Substitutions in a nanobody designed against a BamE domain protein

The starting design was a 125-residue nanobody (VHH) directed at an outer membrane protein assembly factor BamE domain-containing protein from Pseudomonadota. All structures were computed, and the effects on binding are predictions that have not been tested by experiment.

Target sequence: MKLFGMTLLLAGLLGACTPSAGVLEPGKSALPQVLAQMGQPSMVWAGENGALLMEFAHTPPGHENFMARIGADGVLISLQQVLTEENAALIKEGMSRDQVRQTLGRPARVDAATSGRSGEQWHWPLDGARPPVWQLDVQFGASGTVMDVHRSRTQPGTRS

Starting nanobody: QVQLVESGGGSVQAGGSLRLSCVASGDISSTYYEGWFRQAPGKEREGVAALFLIAGGTYYADSVKGRFTVSLDNAKNTVYLQMNSLKPEDTALYYCAALILRRVSGGSLRPNEYWGQGTQVTVSA

Co-folded model of the target and the binder:
């Protein structure tokens, strides 16, 4: 007797709940269609020439952040999962909070400044494990710019 | 702060027409789009039609193109959805929604979505 009774109830949710660039077509899909599939944006930035950059953050609890570029005509230009090792490597000392967030999306956890640290510390999972094995840590200084970037192992435990 | 109130829903036979209204009130000066969504029982909510008030232009889902028309009366702050040639599969709860983008600092915009309570459209065979 095996513990295989659970998958029959979950089959319908896997495709419907996952944002997918394949369902949305750059150059064709309009913003209402993007919002219907991606849900509520977590942040928006004004781009060049009337374009918008829209963040659809799935952290927490997930390990994916999506950035949609919307043209001035309301049509999707691109949709990308931005929480990647490639993008993590772009984080450098001196970057502002907005620059970091536009690169990786919303952090999964923010630790406030303490007596030993003059600025916030931001964290993202670097893998899809639950809990993640690795995270990216970005330390901001008192000025609000990046002072340090490093990776750490997360500890499995009782935290949620 | 922003309220959206739908009206005009009801029951109609297939092939008939209905016009939905969405009256917007409050601080609506930064509305990026206003549009219509629908949700049938057991289905995901889907976008139906929208006006892009800043960017200009309109959106229609493929399932409603040629049958539905979205329009705006600026004097009344009202967006209409004219629904013609209605089919039983158009039966759903229809919501008016707006995306408002308010400048926070620099190029950053805080998004706020507002939704009406919905109005039922039922199309009988």
């Amino acid at each position: 007797m095996k513990l295989f009774g659970m998958t029959l109830l979950l089959a319908g949710l896997l495709g419907a709940c996952t944002p997918s660039a394949g369902v949305l077509e750059p150059g064709k899909s309009a913003l209402p269609q993007v919002l219907a599939q991606m849900g509520q944006p977590s942040m928006v930035w004004a781009g060049e020439n009337g374009a918008l950059l829209m963040e659809f953050a799935h952290t927490p609890p997930g390990h994916e952040n999506f950035m949609a570029r919307i043209g001035a005509d309301g049509v999707l230009i691109s949709l990308q999962q931005v929480l990647t090792e490639e993008n993590a490597a772009l984080i450098k000392e001196g970057m502002s909070r907005d620059q970091v967030r536009q690169t990786l999306g919303r952090p999964a956890r923010v630790d406030a400044a303490t007596s030993g640290r003059s600025g916030e510390q931001w964290h993202w999972p670097l893998d899809g494990a639950r809990p993640p094995v690795w995270q990216l840590d970005v330390q901001f200084g008192a000025s609000g710019t990046v002072m340090d970037v490093h990776r750490s192992r997360t500890q499995p435990g009782t935290r949620s | 702060q922003v309220q959206l109130v739908e009206s005009g829903g009801g029951s109609v036979q297939a092939g008939g027409s209905l016009r939905l209204s969405c009256v917007a009130s409050g601080d609506i000066s930064s509305t990026y789009y206003e549009g219509w969504f629908r949700q049938a029982p057991g289905k995901e909510r889907e976008g139906v039609a929208a006006l892009f008030l800043i960017a200009g232009g309109t959106y229609y889902a493929d399932s409603v193109k040629g049958r539905f028309t979205v329009s705006l009366d600026n004097a009344k702050n009202t967006v209409y959805l004219q629904m013609n040639s209605l089919k039983p599969e158009d039966t759903a709860l229809y919501y008016c929604a707006a995306l408002i983008l308010r400048r926070v600092s620099g190029g950053s915009l805080r998004p706020n979505e507002y939704w009406g309570q919905g109005t039922q459209v039922t199309v009988s065979a």

Residues are numbered sequentially along each chain, without an antibody numbering scheme. The nanobody's Y32 and Y33 (CDR1) and F52 and Y59 (CDR2) gathered around a largely nonpolar target surface that included A30, the helical residues L31, P32 and L35, and the strand residue L52. CDR3 lay along a target strand, where binder G107 and L109 formed backbone hydrogen bonds with A46 and V44, respectively. Each trial was made on the parent sequence, meaning the best design up to that point, and was compared with it.

Trial 1 made the substitution L99->N in CDR3, at a leucine that only grazed target L31, L35 and M54. Predicted affinity was much lower, and the variant could not be placed reliably on the target. A polar amide may have been costly beside these nonpolar residues, although the leucine's light contacts did not account for so large a loss.

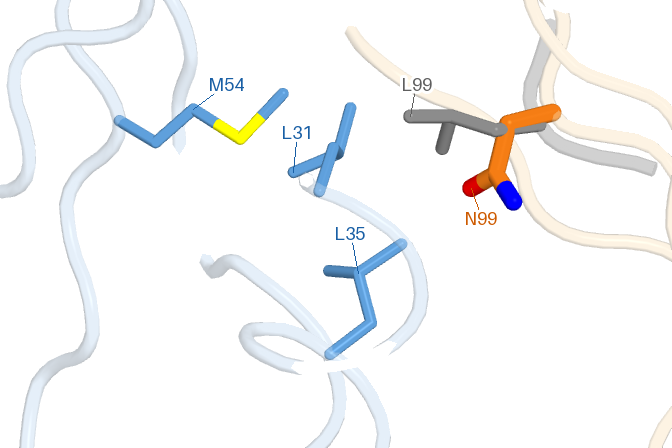
L99->N overlaid on the parent's pose, with the old side chain gray, the new one orange and target L31, L35 and M54 blue. These views use one predicted model apiece and draw its polar contacts as dashes; a bond that most other predictions lack is treated as absent in the text.

Trial 2 introduced P111->W in CDR3, where the proline rested against target P41, S42, M43 and V44. The variant came out about level in the prediction. The tryptophan kept P41 and V44 and reached L35, and the nanobody shifted: its Y32 gained a hydrogen bond to the backbone of target G71, its F52 and A55 met target D73 and A72, and its L101 left target V44. These gains and losses may have cancelled.

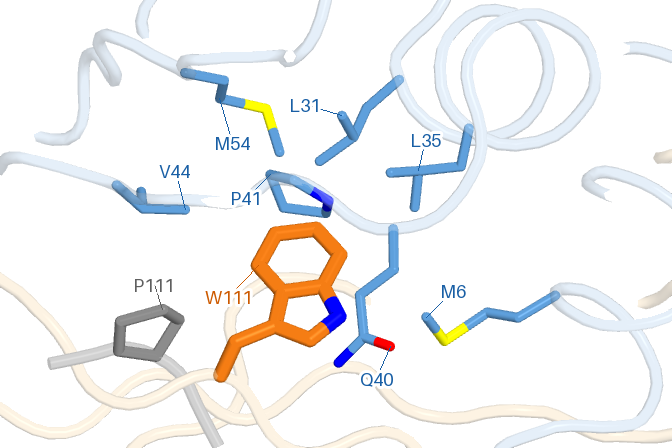
P111->W with target L35, Q40, P41, V44 and M54.

In trial 3, Y59->I replaced a CDR2 tyrosine that lay against target A30, P32 and Q33. Predicted affinity was essentially unchanged. The isoleucine touched only A30, and in a shifted pose binder A55 met target A72 while binder P111 lost target M43. The wider reach of the tyrosine ring was apparently dispensable, or the shift made up for it.

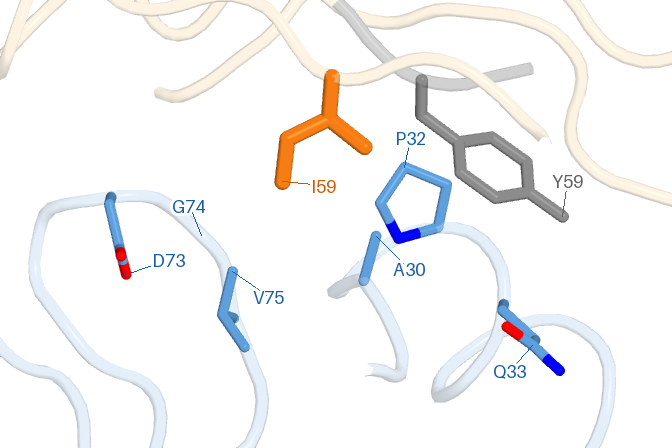
Y59->I beside target A30, P32 and Q33.

Trial 4 tested Y32->H in CDR1, at a ring in contact with target L31 and L52. This design came out behind in the prediction. Histidine retained L52 but lost L31, which suggested that a smaller, more polar ring covered these leucines less well.

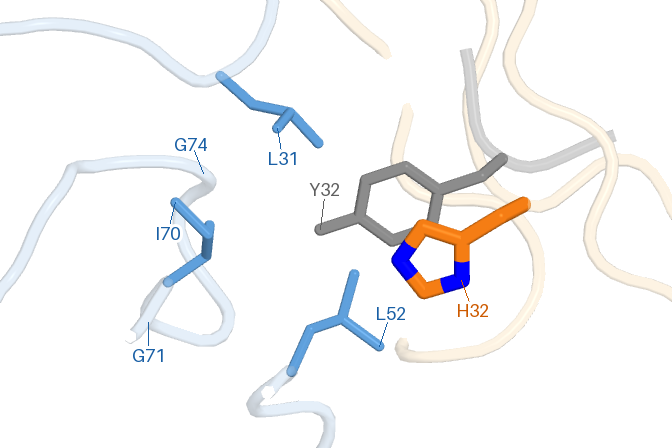
Y32->H with target L31, L52, I70, G71 and G74.

Trial 5 placed G107->T in CDR3, where the glycine's backbone was hydrogen bonded to that of target A46. Predicted affinity was higher, and the variant became the parent sequence. The hydrogen bond persisted, binder Y33 took over from Y59 in touching target P32, and binder P111 lost target M43. These contacts offered no clear explanation. Threonine is less flexible than glycine and favors extended conformations, so it may have steadied the pairing with the target strand.

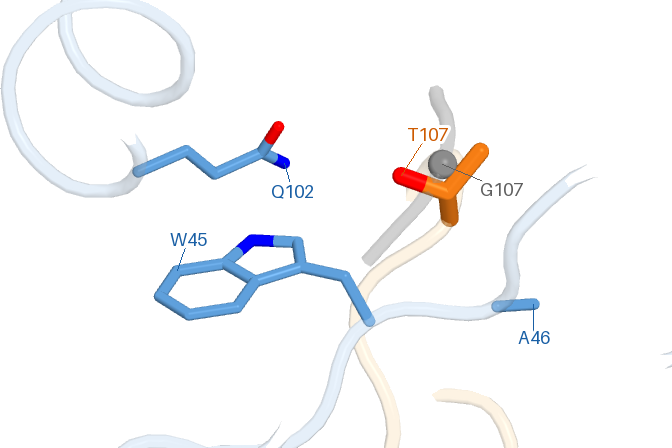
G107->T near target W45, A46 and Q102.

Trial 6 made Y32->F, removing the hydroxyl from the binder ring that sat on target L31 and L52. The prediction was about even, and the parent sequence kept its tyrosine. Phenylalanine touched the same leucines, so the hydroxyl seemed to matter little in this setting.

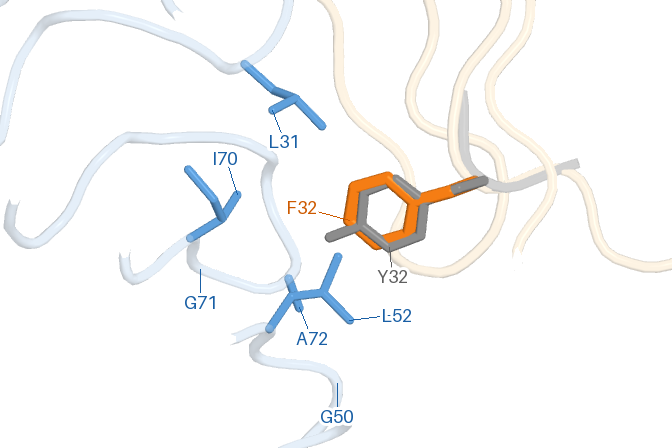
Y32->F with target L31, L52, I70, G71 and A72.

In trial 7, L99->D put an acidic residue in place of the binder leucine that brushed target L31, L35 and M54. The variant fell far behind in the prediction and had no dependable binding pose. As with asparagine, a polar group was probably ill suited to these surroundings, and a charge is expensive to withdraw from water.

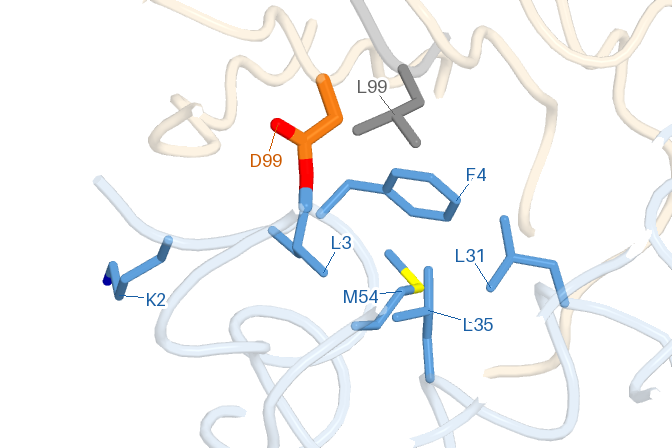
L99->D with target residues including L31, L35 and M54.

Trial 8 introduced Y33->Q in CDR1, where the tyrosine covered L31, P32 and L35 of the target helix. Predicted affinity was far lower, and the placement of the nanobody became uncertain. A flexible, polar glutamine presumably could not replace the broad face that the ring offered to the helix.

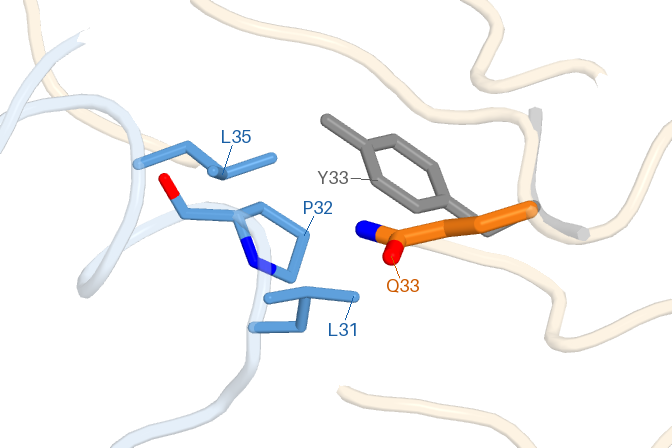
Y33->Q overlaid on the parent's pose, with target L31, P32 and L35.

Trial 9 tested L99->R, a long basic side chain at the binder position lightly touching target L31, L35 and M54. It came out far behind in the prediction, with no trustworthy model of the complex. Neutral, acidic and basic polar residues had now fared alike, which pointed to a need for nonpolar character. The leucine may also have supported the shape of CDR3, a role that contacts with the target would not reveal.

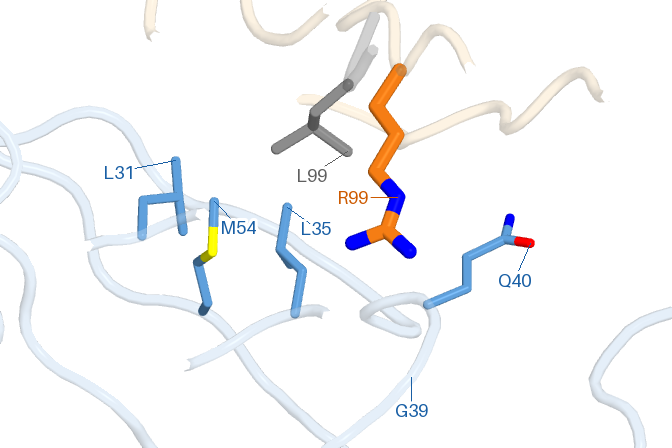
L99->R with target L31, L35, Q40 and M54.

Trial 10 made F52->Q in CDR2, at a ring lying against target L31 and G74. Predicted affinity stayed about the same, and the substitution was not kept. The glutamine gave up that packing and hydrogen bonded to the backbone of target A72. Binder F37 also gained target A36, and binder P111 gained target S42 and M43. Beside this target loop, a polar contact seemed able to offset the loss of a ring.

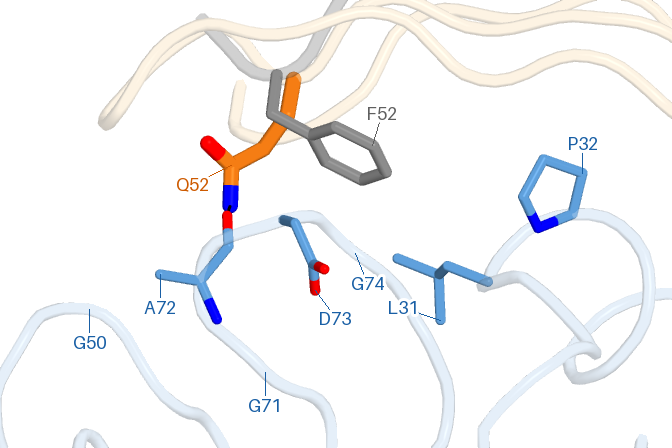
F52->Q with target L31, P32 and the loop from G71 to G74.

Trial 11 combined A55->E in CDR2 with P111->M in CDR3. The alanine had touched target A72, and the proline target P41 and V44. The pair came out ahead in the prediction and joined T107 in the parent sequence. The glutamate stayed on A72, while the methionine lay against L35 and P41. Elsewhere, binder Y32 and E113 gained hydrogen bonds to the target's G71 backbone and Q40, respectively, and binder L109 reached target W45. Binder Y33 lost target L35, and binder L101 lost target V44. A flexible methionine may have fitted this surface well, but tryptophan had also reached L35 without benefit, and neither substitution was tested alone.

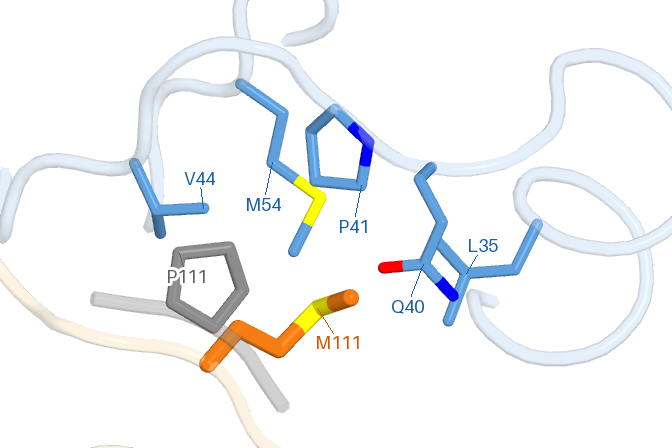
P111->M with target L35, Q40, P41, V44 and M54.

Trial 12 paired T107->S with L109->E in CDR3. The threonine contacted target A46 and the leucine spanned V44, W45 and A46, with both also hydrogen bonded to the backbone of that strand. Predicted affinity dropped sharply, and no pose could be assigned with confidence. Glutamate may have brought a charge onto nonpolar surface, and serine may have held the extended backbone less firmly, but their effects could not be separated.

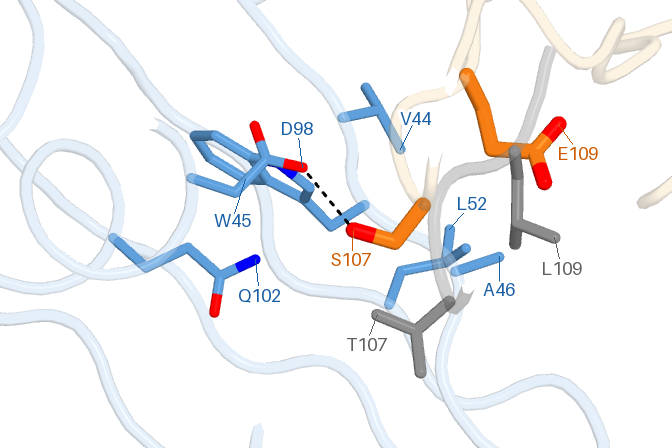
T107->S and L109->E with target V44, W45, A46 and L52.

In trial 13, Y32->P was made together with E113->R. The binder tyrosine sat on target L31 and L52 and bonded to the G71 backbone, while the glutamate hydrogen bonded to target Q40. The prediction put this variant far behind and left its binding mode unresolved. Proline removed the ring and could have distorted CDR1, while arginine reversed the charge beside target Q40. Either or both could have been responsible.

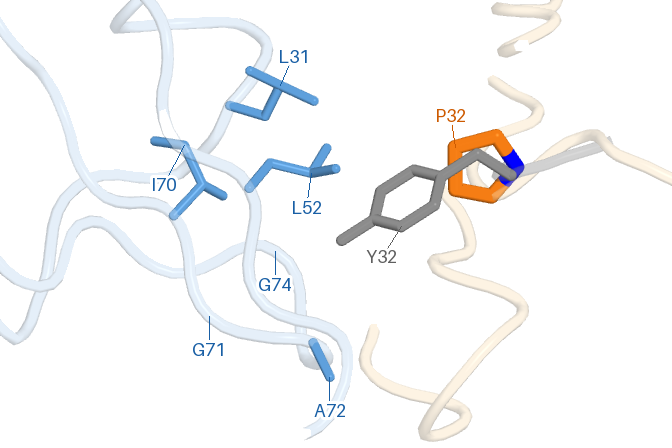
Y32->P with target L31, L52, I70, G71, A72 and G74.

Trial 14 made Y32->F in the parent sequence carrying E55, T107 and M111, where the tyrosine touched target L31 and L52 and hydrogen bonded to the G71 backbone. Predicted affinity was higher, and the substitution was carried forward. Phenylalanine lost the hydrogen bond but kept the leucines and added target I70, A72 and G74. Without the hydroxyl, the ring could probably settle closer to this loop. The same substitution had been neutral in trial 6, so its value appeared to depend on one or both changes from trial 11.

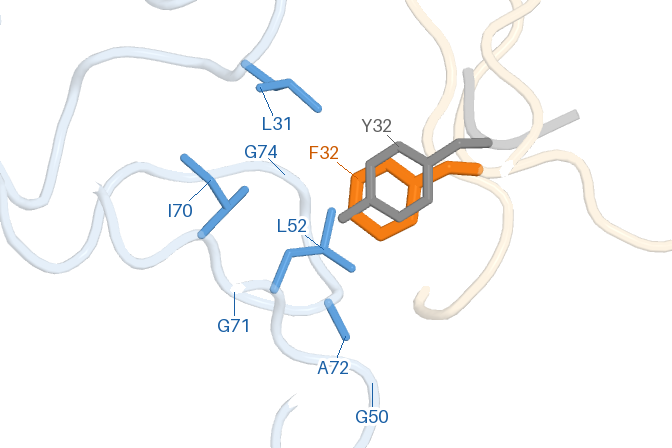
Y32->F with target L31, L52, I70, A72 and G74.

Trial 15 combined F52->W in CDR2 with S108->P in CDR3. The phenylalanine contacted target A30, P32, D73 and G74, whereas the serine only skimmed target M43, V44 and W45. The pair came out far behind in the prediction, without a reliable pose. Tryptophan may have been too bulky, or proline may have bent the backbone between binder T107 and L109, and the trial did not distinguish these causes.

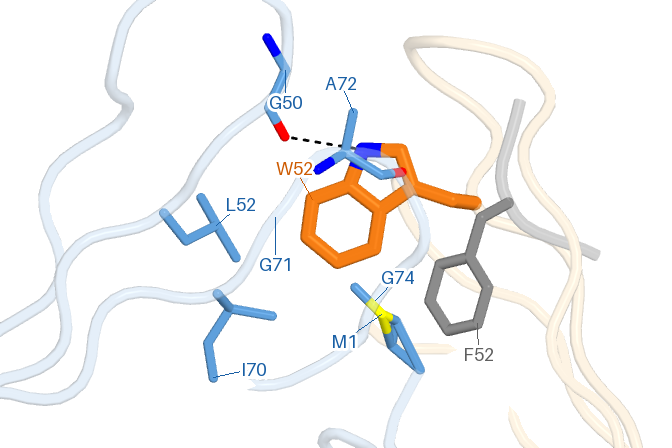
F52->W with target residues including L52, I70, A72 and G74.

The best design overall came from trial 14 and carried Y32->F, A55->E, G107->T and P111->M. Its predicted affinity was much higher than that of the starting nanobody, and its interface was modeled with confidence.

Final nanobody: QVQLVESGGGSVQAGGSLRLSCVASGDISSTFYEGWFRQAPGKEREGVAALFLIEGGTYYADSVKGRFTVSLDNAKNTVYLQMNSLKPEDTALYYCAALILRRVSGTSLRMNEYWGQGTQVTVSA

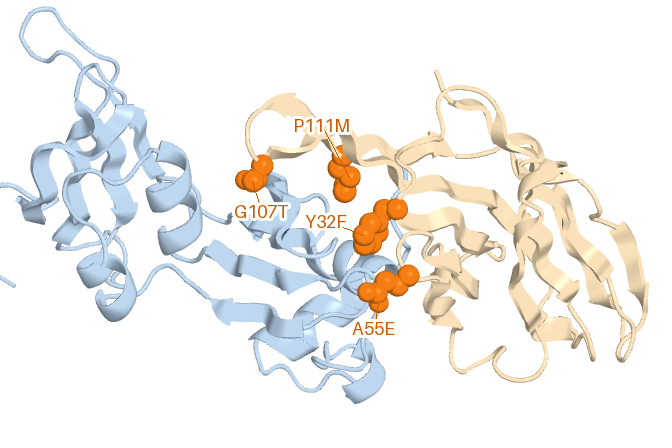
The final complex, with the target pale blue, the nanobody pale orange and the side chains that differ from the start as orange spheres.

Against this target, the predictions favored a binder that covered the nonpolar surface around L31, P32, L35 and L52 while pairing its backbone with the strand from V44 to A46. On the binder, that meant aromatic rings at 32 and 33, with phenylalanine preferred at 32 in the final setting, along with leucine at 99 and threonine at 107. Binder L109 lay along the strand, M111 covered target L35 and P41, and E113 bonded to target Q40, although the separate worth of these residues was not established. Binder positions 52 and 59 were more tolerant, accepting glutamine and isoleucine, respectively. Binder E55 sat near the like charge of target D73 and was not shown to help by itself.

The predictions disfavored polar or charged residues at binder position 99, glutamine at 33 and histidine at 32. Evidence from paired substitutions also cautioned against proline at 32 or 108, tryptophan at 52, serine at 107, glutamate at 109 and arginine at 113, without singling out any of them.